The target is an XRE family transcriptional regulator from the Microgenomates group, or possibly one domain of it.

Target sequence: MNKQKLYTFDEDFKKRLEDPKFKKEWDKSEPERLLGHSLMEMIIKRKTDYKKLAKKTKISEETIGDIILGFTNPKLSLLKKLASSLDSKLVLRFE

Starting binder sequence: DIAERLEEIFERLQYPLTIEELEELIEMLEEILEEEEGEEGDLVADFIKKFIKLFRRMIKGLKKSEENEYRAYEAMKELYEFFRDFEEFMEEE

Predicted structure:
């Protein structure tokens, strides 16, 4: 009989964060993840979508999607284009 | 109802996942995307594309390199967060 451990992804993820090498990579990617979520929130708030944003900025839908997922490190100039097209101000802080 | 079909897909997620399960879920998502995607932009289609991309990263992670493993955990974490965003979006609709 196959016994499967019942545990959630959250518990496994917390355990992985105890590994300093994993935690270092996770912390290092946080700005890209926060940027992606913030961009998606603004797209929803402005009642637009990837296709409309892509057409207005001449940035591909694939690139916009990758930024939103937090998987890429876009140039600041590209972020300025996105912010402008969303009638938004790009604000950066070091904390 | 697209929201109910997506909810059903996400309720089937169990951890740990297998490649076979992920491939099946991708097929279900691709079917929904084909029904939803038109010539005009559509945020629901955008969410579905995002979910397919995240599932594909999880498959890469299960093929076991250190880099792919990290990306699978990253993709799984992002999946839960974007699914919450999707649920909020659908409730406002």
């Amino acid at each position: 009989m196959n016994k499967q451990k019942l545990y959630t992804f959250d518990e496994d993820f917390k355990k992985r964060l105890e590994d300093p090498k994993f935690k270092k990579e996770w912390d290092k990617s946080e700005p890209e993840r926060l940027l992606g979520h913030s961009l998606m929130e603004m797209i929803i708030k402005r009642k637009t979508d990837y296709k409309k944003l892509a057409k207005k900025t001449k940035i591909s839908e694939e690139t916009i999607g990758d930024i939103i997922l937090g998987f890429t490190n876009p140039k600041l100039s590209l972020l300025k284009k996105l912010a402008s097209s969303l009638d938004s101000k790009l604000v950066l802080r070091f904390e | 109802d697209i929201a109910e079909r997506l909810e059903e897909i996400f309720e089937r997620l169990q951890y740990p996942l297998t490649i076979e399960e992920l491939e099946e879920l991708i097929e279900m998502l691709e079917e929904i995307l084909e029904e939803e995607e038109g010539e005009e932009g559509d945020l629901v289609a955008d969410f579905i594309k995002k979910f397919i991309k995240l599932f594909r990263r999880m498959i890469k992670g299960l093929k076991k390199s250190e880099e792919n493993e990290y990306r699978a955990y990253e993709a799984m974490k992002e999946l839960y967060e974007f699914f919450r965003d999707f649920e909020e979006f659908m409730e406002e609709e």

Every structure and effect on binding described here was predicted by computation, not measured.

The first mutant changed the binder's lysine 53 to alanine and arginine 57 to leucine, and was inferior by the score to the starting design, which remained the reference. On helix 3, Lys53 had formed salt bridges with the target's Glu62 and Asp66 and touched its Leu69, while Arg57 lay against its Phe71. The mutant could not be docked reliably, perhaps because it lost positive charge beside an acidic patch.

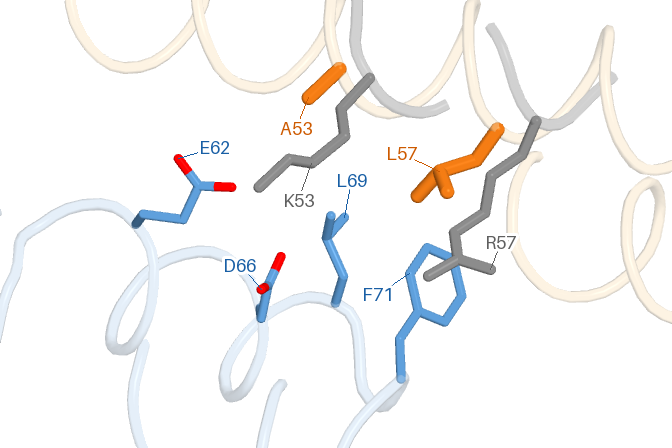
Lysine 53 to alanine and arginine 57 to leucine, overlaid on the reference pose near target Glu62, Asp66, Leu69 and Phe71, with old side chains gray, new ones orange and target residues blue. These views use one predicted model apiece and draw its polar contacts as dashes; the text follows the consensus of the predictions, so the two can differ.

Substituting leucine 54 to tyrosine and tyrosine 70 to arginine was predicted to diminish binding. Leu54 had rested on the target's Leu69. Tyr70, on helix 4, had packed against target Phe22, Glu25 and Trp26, with hydrogen bonds to Ser29 and the Glu25 backbone. Flexible arginine may replace that ring poorly, but no dependable pose emerged to check this.

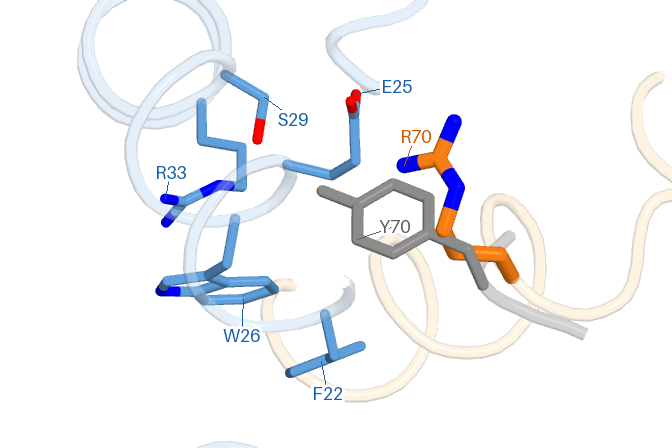
Tyrosine 70 to arginine, with target Phe22, Glu25, Trp26, Ser29 and Arg33.

With glutamate 66 to histidine and glutamate 81 to lysine, the design was less likely to bind, by the model, and its placement was uncertain. The loop residue Glu66 had paired with the target's Lys21, and Glu81 on helix 4 had hydrogen-bonded to its His37. Removing either carboxylate could have been costly.

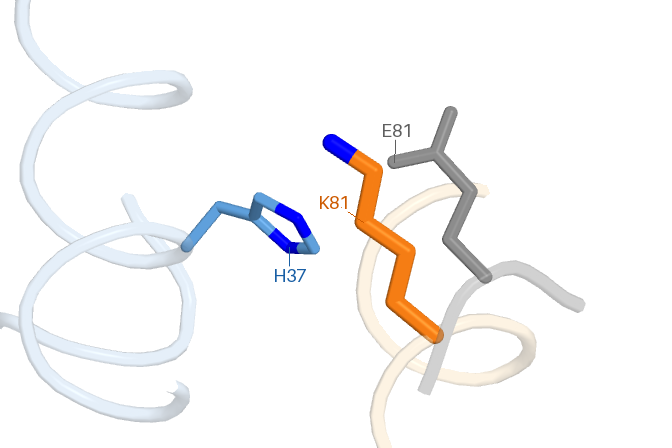
Glutamate 81 to lysine, beside target His37.

Aspartate 42 to threonine with leucine 54 to isoleucine was predicted to destabilize the complex, leaving its geometry unresolved. Asp42, in a loop, had only grazed the target's Asp49. Isoleucine branches closer to the backbone than leucine and might fit less well against target Leu69, though these contacts explain little.

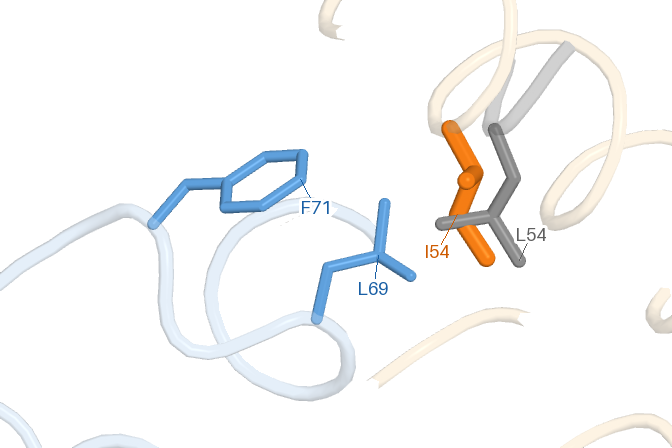
Leucine 54 to isoleucine, near target Leu69 and Phe71.

Lysine 77 to tyrosine left predicted binding about the same and was not kept. On helix 4, the lysine had lain against the target's Phe9 and Trp26, and the new ring reached its Phe13 as well. Elsewhere, binder Tyr15 stopped packing on target Asp12 and binder Glu81 lost its hydrogen bond to target His37, possibly cancelling the gain.

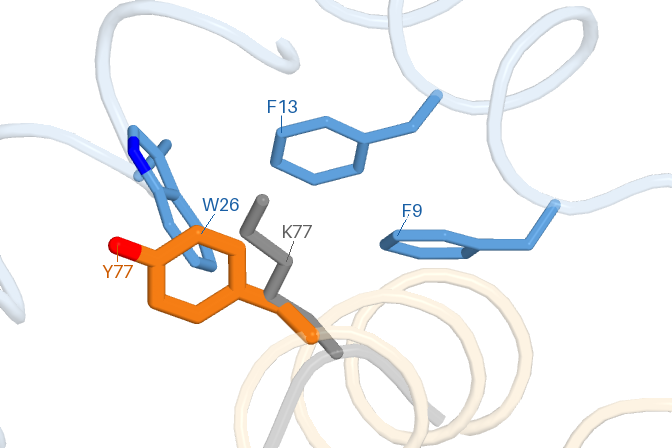
Lysine 77 to tyrosine, among target Phe9, Phe13 and Trp26.

A mutant combining tyrosine 15 to leucine, lysine 49 to leucine and phenylalanine 82 to valine was inferior by the score. The loop residue Tyr15 had contacted the target's Phe9 and hydrogen-bonded to its Asp12, and Lys49 had formed a salt bridge with its Glu61. Phe82, on helix 4, had covered target His37, Met40, Ile68 and Leu69. With no trustworthy pose, these possible losses could not be separated.

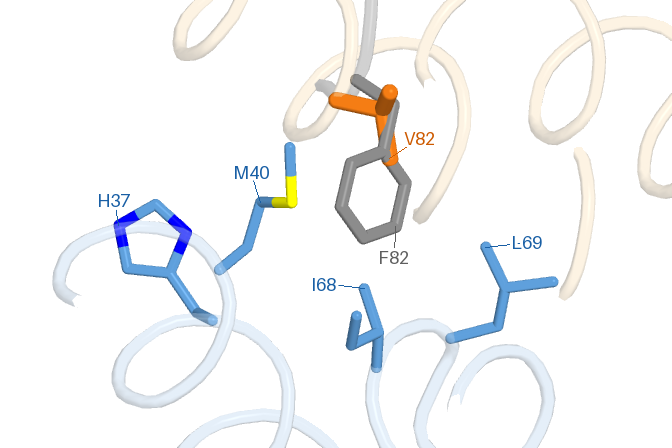
Phenylalanine 82 to valine, facing target His37, Met40, Ile68 and Leu69.

Tyrosine 15 to phenylalanine, together with phenylalanine 89 to glutamate, was predicted to diminish binding and gave no clear docking arrangement. The first substitution removed the hydroxyl that probably bonded to the target's Asp12. The second put a charge on helix 4 where Phe89 had brushed the target's hydrophobic Ile44. Either may have mattered.

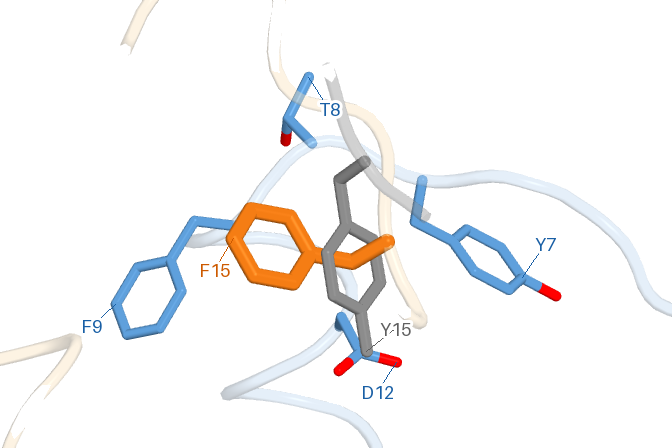
Tyrosine 15 to phenylalanine, near target Tyr7, Thr8, Phe9 and Asp12.

The model rated lysine 50 to arginine with glutamate 81 to lysine less likely to bind and could not position the mutant with confidence. Lys50, on helix 3, had leaned on the target's Leu69. Both mutants carrying Lys81 had now fallen short, suggesting that target His37 preferred the glutamate's hydrogen bond, although that substitution was never tested alone.

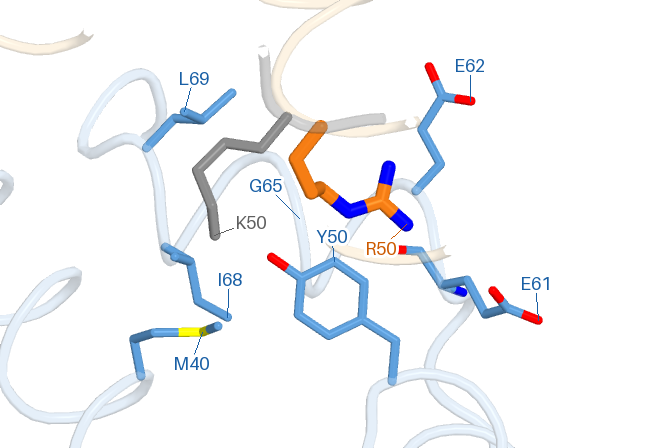
Lysine 50 to arginine, overlaid on the reference pose near target Met40, Tyr50, Glu61 and Leu69.

Lysine 53 to arginine, arginine 57 to methionine and phenylalanine 89 to asparagine were jointly predicted to destabilize the complex, and the pose was doubtful. Keeping a positive charge at 53, opposite the target's Glu62 and Asp66, was not enough. As in the first mutant, Arg57 beside target Phe71 had become nonpolar, a possible shared cause.

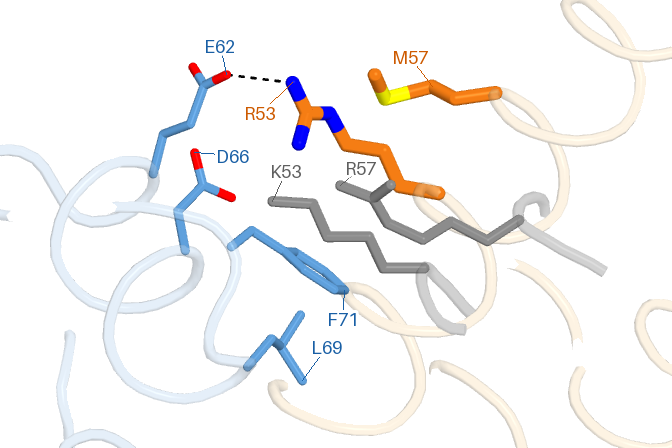
Lysine 53 to arginine and arginine 57 to methionine, with target Glu62, Asp66, Leu69 and Phe71.

Changing tyrosine 70 to asparagine and tyrosine 73 to proline gave a mutant inferior by the score, without a credible binding mode. Tyr73 had nestled among the target's Phe9, Phe13, Arg16 and Phe22 and hydrogen-bonded to its Asp12. Losing both rings probably stripped much of the packing from helix 4, and proline, which lacks a backbone amide hydrogen, may also have distorted the helix.

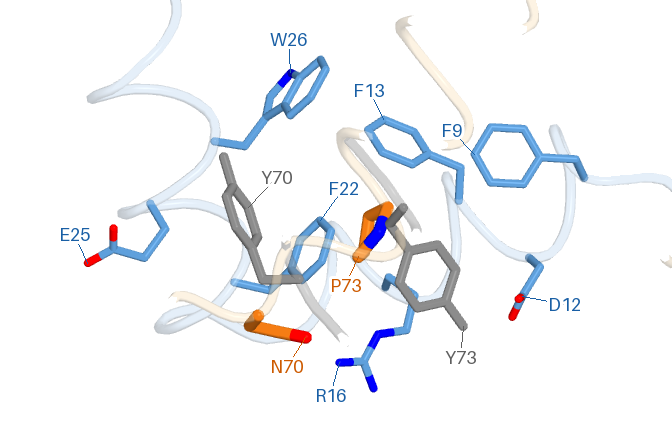
Tyrosine 70 to asparagine and tyrosine 73 to proline, overlaid on the reference pose near target Phe9, Asp12, Phe13, Phe22 and Trp26.

Glutamate 39 to tyrosine plus alanine 75 to asparagine was predicted to diminish binding, with no reliable placement. Glu39, in a loop, had scarcely met the target's Lys51, and Ala75 had no consistent partner, so the contacts did not explain the result. Asparagine is less suited to helices than alanine and may have unsettled helix 4.

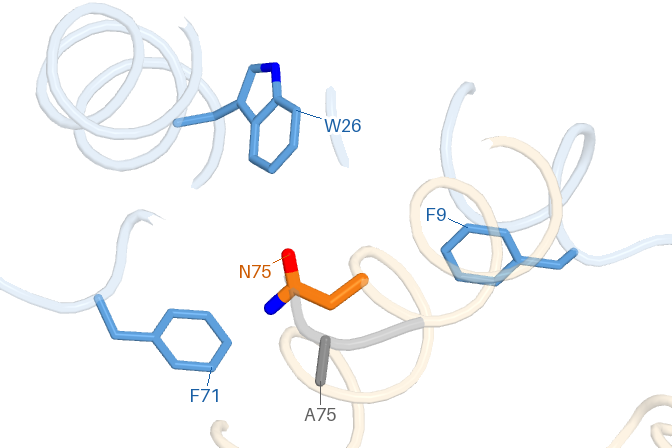
Alanine 75 to asparagine, overlaid on the reference pose near target Phe9, Trp26 and Phe71.

Glutamate 66 to asparagine, on its own, made the design less likely to bind, by the model. Although the resulting pose was uncertain, neutral asparagine could not have kept the salt bridge to the target's Lys21. Together with the earlier histidine mutant, this suggested that the negative charge helped hold the starting design in place.

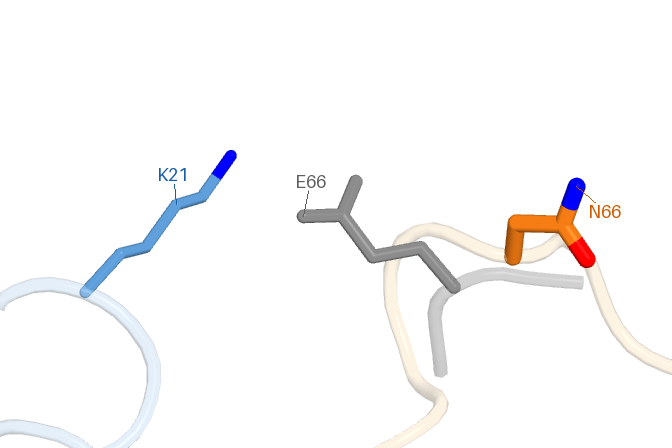
Glutamate 66 to asparagine, beside target Lys21.

Glutamate 74 to valine was predicted to boost binding, and this mutant became the reference. On helix 4, the glutamate had sat against the target's Trp26 and Phe71, plausibly a poor setting for a charge. Valine packed on target Trp26 and Arg33, and the binder shifted its pose. Binder Tyr15 left target Phe9 and Asp12 for Lys5, while binder Pro16 settled on target Phe9 and binder Gln14 formed a backbone-to-backbone hydrogen bond with it.

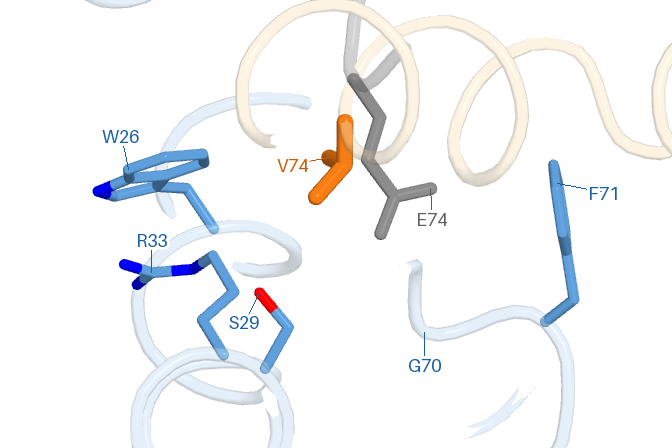
Glutamate 74 to valine, with target Trp26, Ser29, Arg33, Gly70 and Phe71.

Tyrosine 15 to lysine with phenylalanine 82 to glutamine was superior by the score, and both were carried forward. Tyr15 had been lying along the target's Lys5, Tyr7 and Thr8, whereas lysine only skimmed its Phe9. Gln82 gave up target Ile68 but kept Met40 and added a hydrogen bond to His37, which the earlier valine could not offer. That bond may have helped, though neither substitution was isolated. Meanwhile, binder Glu21 lost a salt bridge to target Lys5, and binder Asp85 came close to the similarly charged target Glu41.

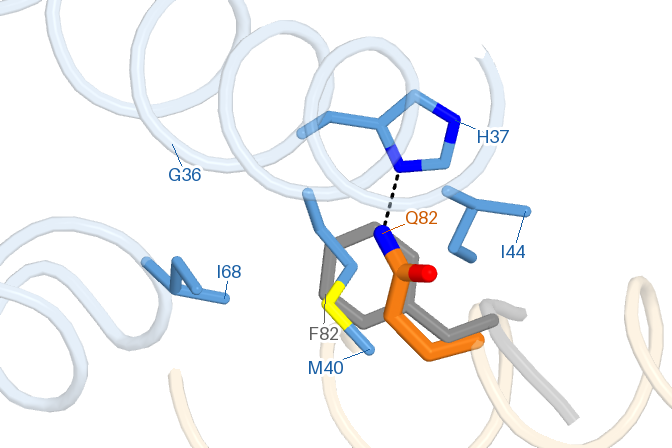
Phenylalanine 82 to glutamine, near target His37, Met40, Ile44 and Ile68.

Glutamate 11 to asparagine and leucine 17 to glutamate were together predicted to destabilize the complex severely, and were dropped. Neither position, on helix 1 and the following loop, steadily touched the target before or after. However, binder Gln14 and Pro16 both lost their hold on target Phe9, despite new contacts from binder Arg57 and Arg71. The damage was probably indirect, through a change in the loop's shape.

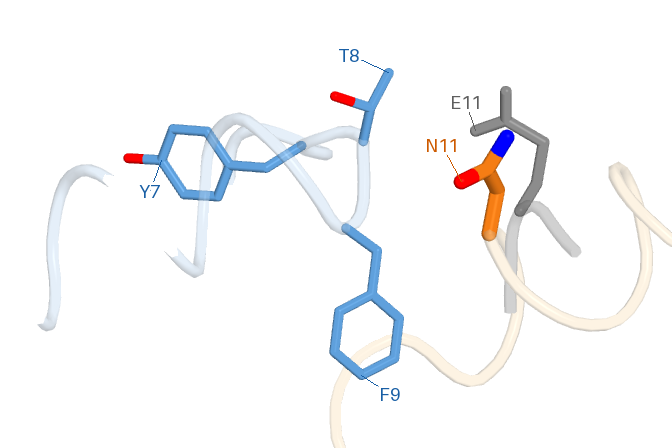
Glutamate 11 to asparagine, with the old binder overlaid on the new pose near target Tyr7, Thr8 and Phe9.

Aspartate 46 to glutamine with aspartate 85 to methionine was far inferior by the score. Position 46, on helix 3, went from no stable contact to grazing the target's Asp49. Met85 relieved the like-charge pairing with target Glu41 and packed against it, His37 and Ile44. Yet binder Leu54 lost target Met40, and binder Tyr70 lost target Trp26 and its hydrogen bond to the Glu25 backbone. An attractive local change may have come at the expense of the wider fit.

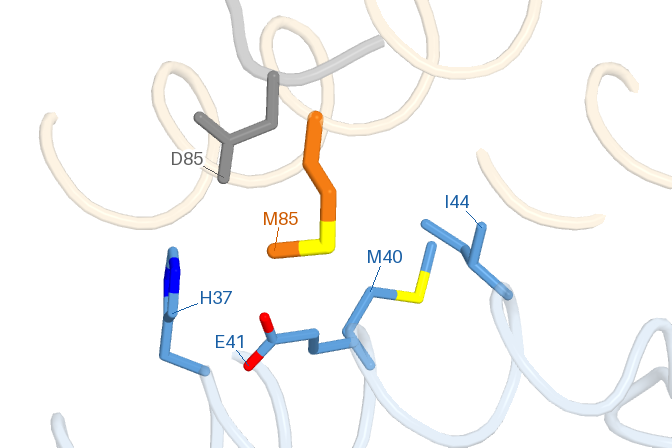
Aspartate 85 to methionine, with target His37, Met40, Glu41 and Ile44.

Tyrosine 70 to glutamine was predicted to diminish binding, so the tyrosine stayed. Glutamine still touched the target's Phe22 and Glu25 and hydrogen-bonded to the Phe22 backbone, but it lost Trp26, Ser29 and the tyrosine's hydrogen bonds. Like the arginine and asparagine mutants, this result suggested that the site favored a broad aromatic ring.

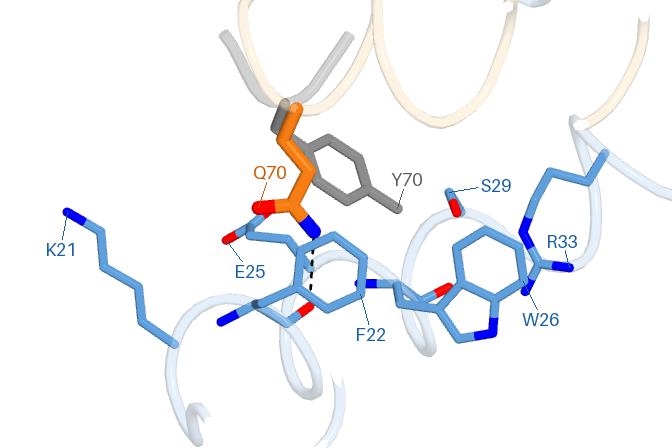
Tyrosine 70 to glutamine, among target Lys21, Phe22, Glu25, Trp26 and Ser29.

A mutant with glutamine 14 to asparagine, valine 74 to phenylalanine and lysine 77 to phenylalanine was more likely to bind, by the model, and replaced the reference. Asn14 preserved the backbone bond to the target's Phe9, and Phe77 met the same target residues as the lysine had, Phe9, Phe13 and Trp26. Phe74 extended the valine's contacts to target Phe22, Glu25 and Ser29. Binder Tyr70 moved toward target Lys21, giving up Trp26 and its hydrogen bonds. Fuller aromatic packing plausibly compensated, but no single substitution could be credited.

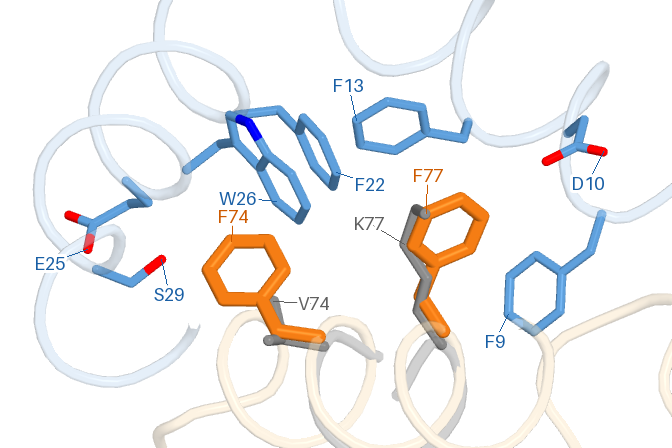
Valine 74 to phenylalanine and lysine 77 to phenylalanine, against target Phe9, Phe13, Phe22, Glu25 and Trp26.

Glutamate 11 to asparagine paired with arginine 71 to glutamine was predicted to stabilize the complex, and both were retained. On helix 4, Arg71 had hardly reached the target's Gly70 and Phe71, whereas glutamine hydrogen-bonded to the Gly70 backbone and packed on that ring. Binder Phe47 also gained contact with target Ile44. Asn11 again had no steady partner, and its tolerance here cast suspicion on leucine 17 to glutamate in the earlier pairing.

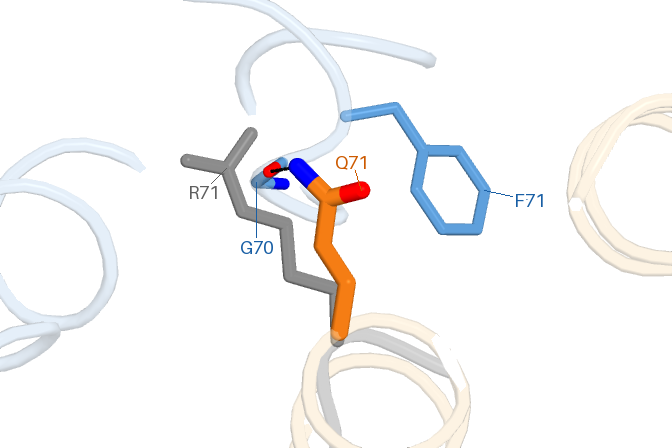
Arginine 71 to glutamine, beside target Gly70 and Phe71.

This last mutant was the best overall, far superior to the start by the score, with a confidently predicted interface.

Final binder sequence: DIAERLEEIFNRLNKPLTIEELEELIEMLEEILEEEEGEEGDLVADFIKKFIKLFRRMIKGLKKSEENEYQAYFAMFELYEQFRDFEEFMEEE

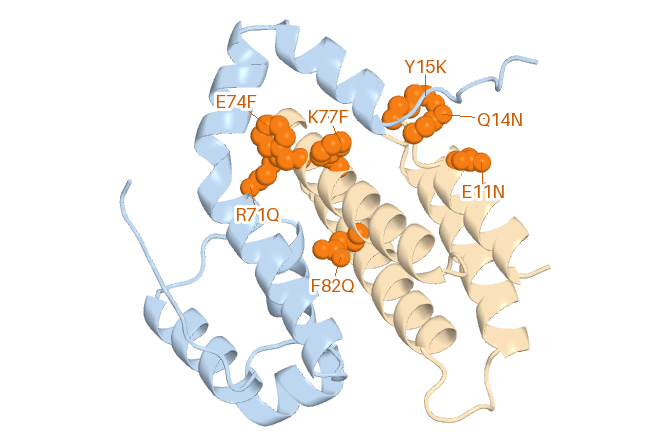
The final complex, with the target pale blue, the binder pale orange and side chains that differ from the start as orange spheres.

For this target, the predictions favor a helix that presents aromatic side chains to Phe9, Phe13, Phe22 and Trp26. Binder Tyr70, Tyr73, Phe74 and Phe77 filled that role, with the clearest evidence for keeping tyrosine at 70 and replacing glutamate at 74. The binder loop around positions 14 to 16 added backbone hydrogen bonding and proline packing at target Phe9.

On the target's Met40, Ile44, Ile68 and Leu69, the modelled interface favors hydrophobic partners, supplied by binder Phe47, Leu54, Ala75 and Leu79. Polar partners suit the rest: binder Glu78 and Gln82 for target His37, and binder Gln71 for the backbone of target Gly70. In the final pose, binder Lys53, Arg57 and Arg84 paired with target Glu61, Asp66 and Asp10, respectively.

The predictions argue against an acidic residue at binder position 74 and, in the starting pose, against neutralizing Glu66. More tentatively, since these came in combinations, they disfavor lysine at 81, nonpolar residues at 57, proline within helix 4 and a charge at 17. They also favor changes that preserve the surrounding fit, because new contacts at one position did not guarantee stronger predicted binding.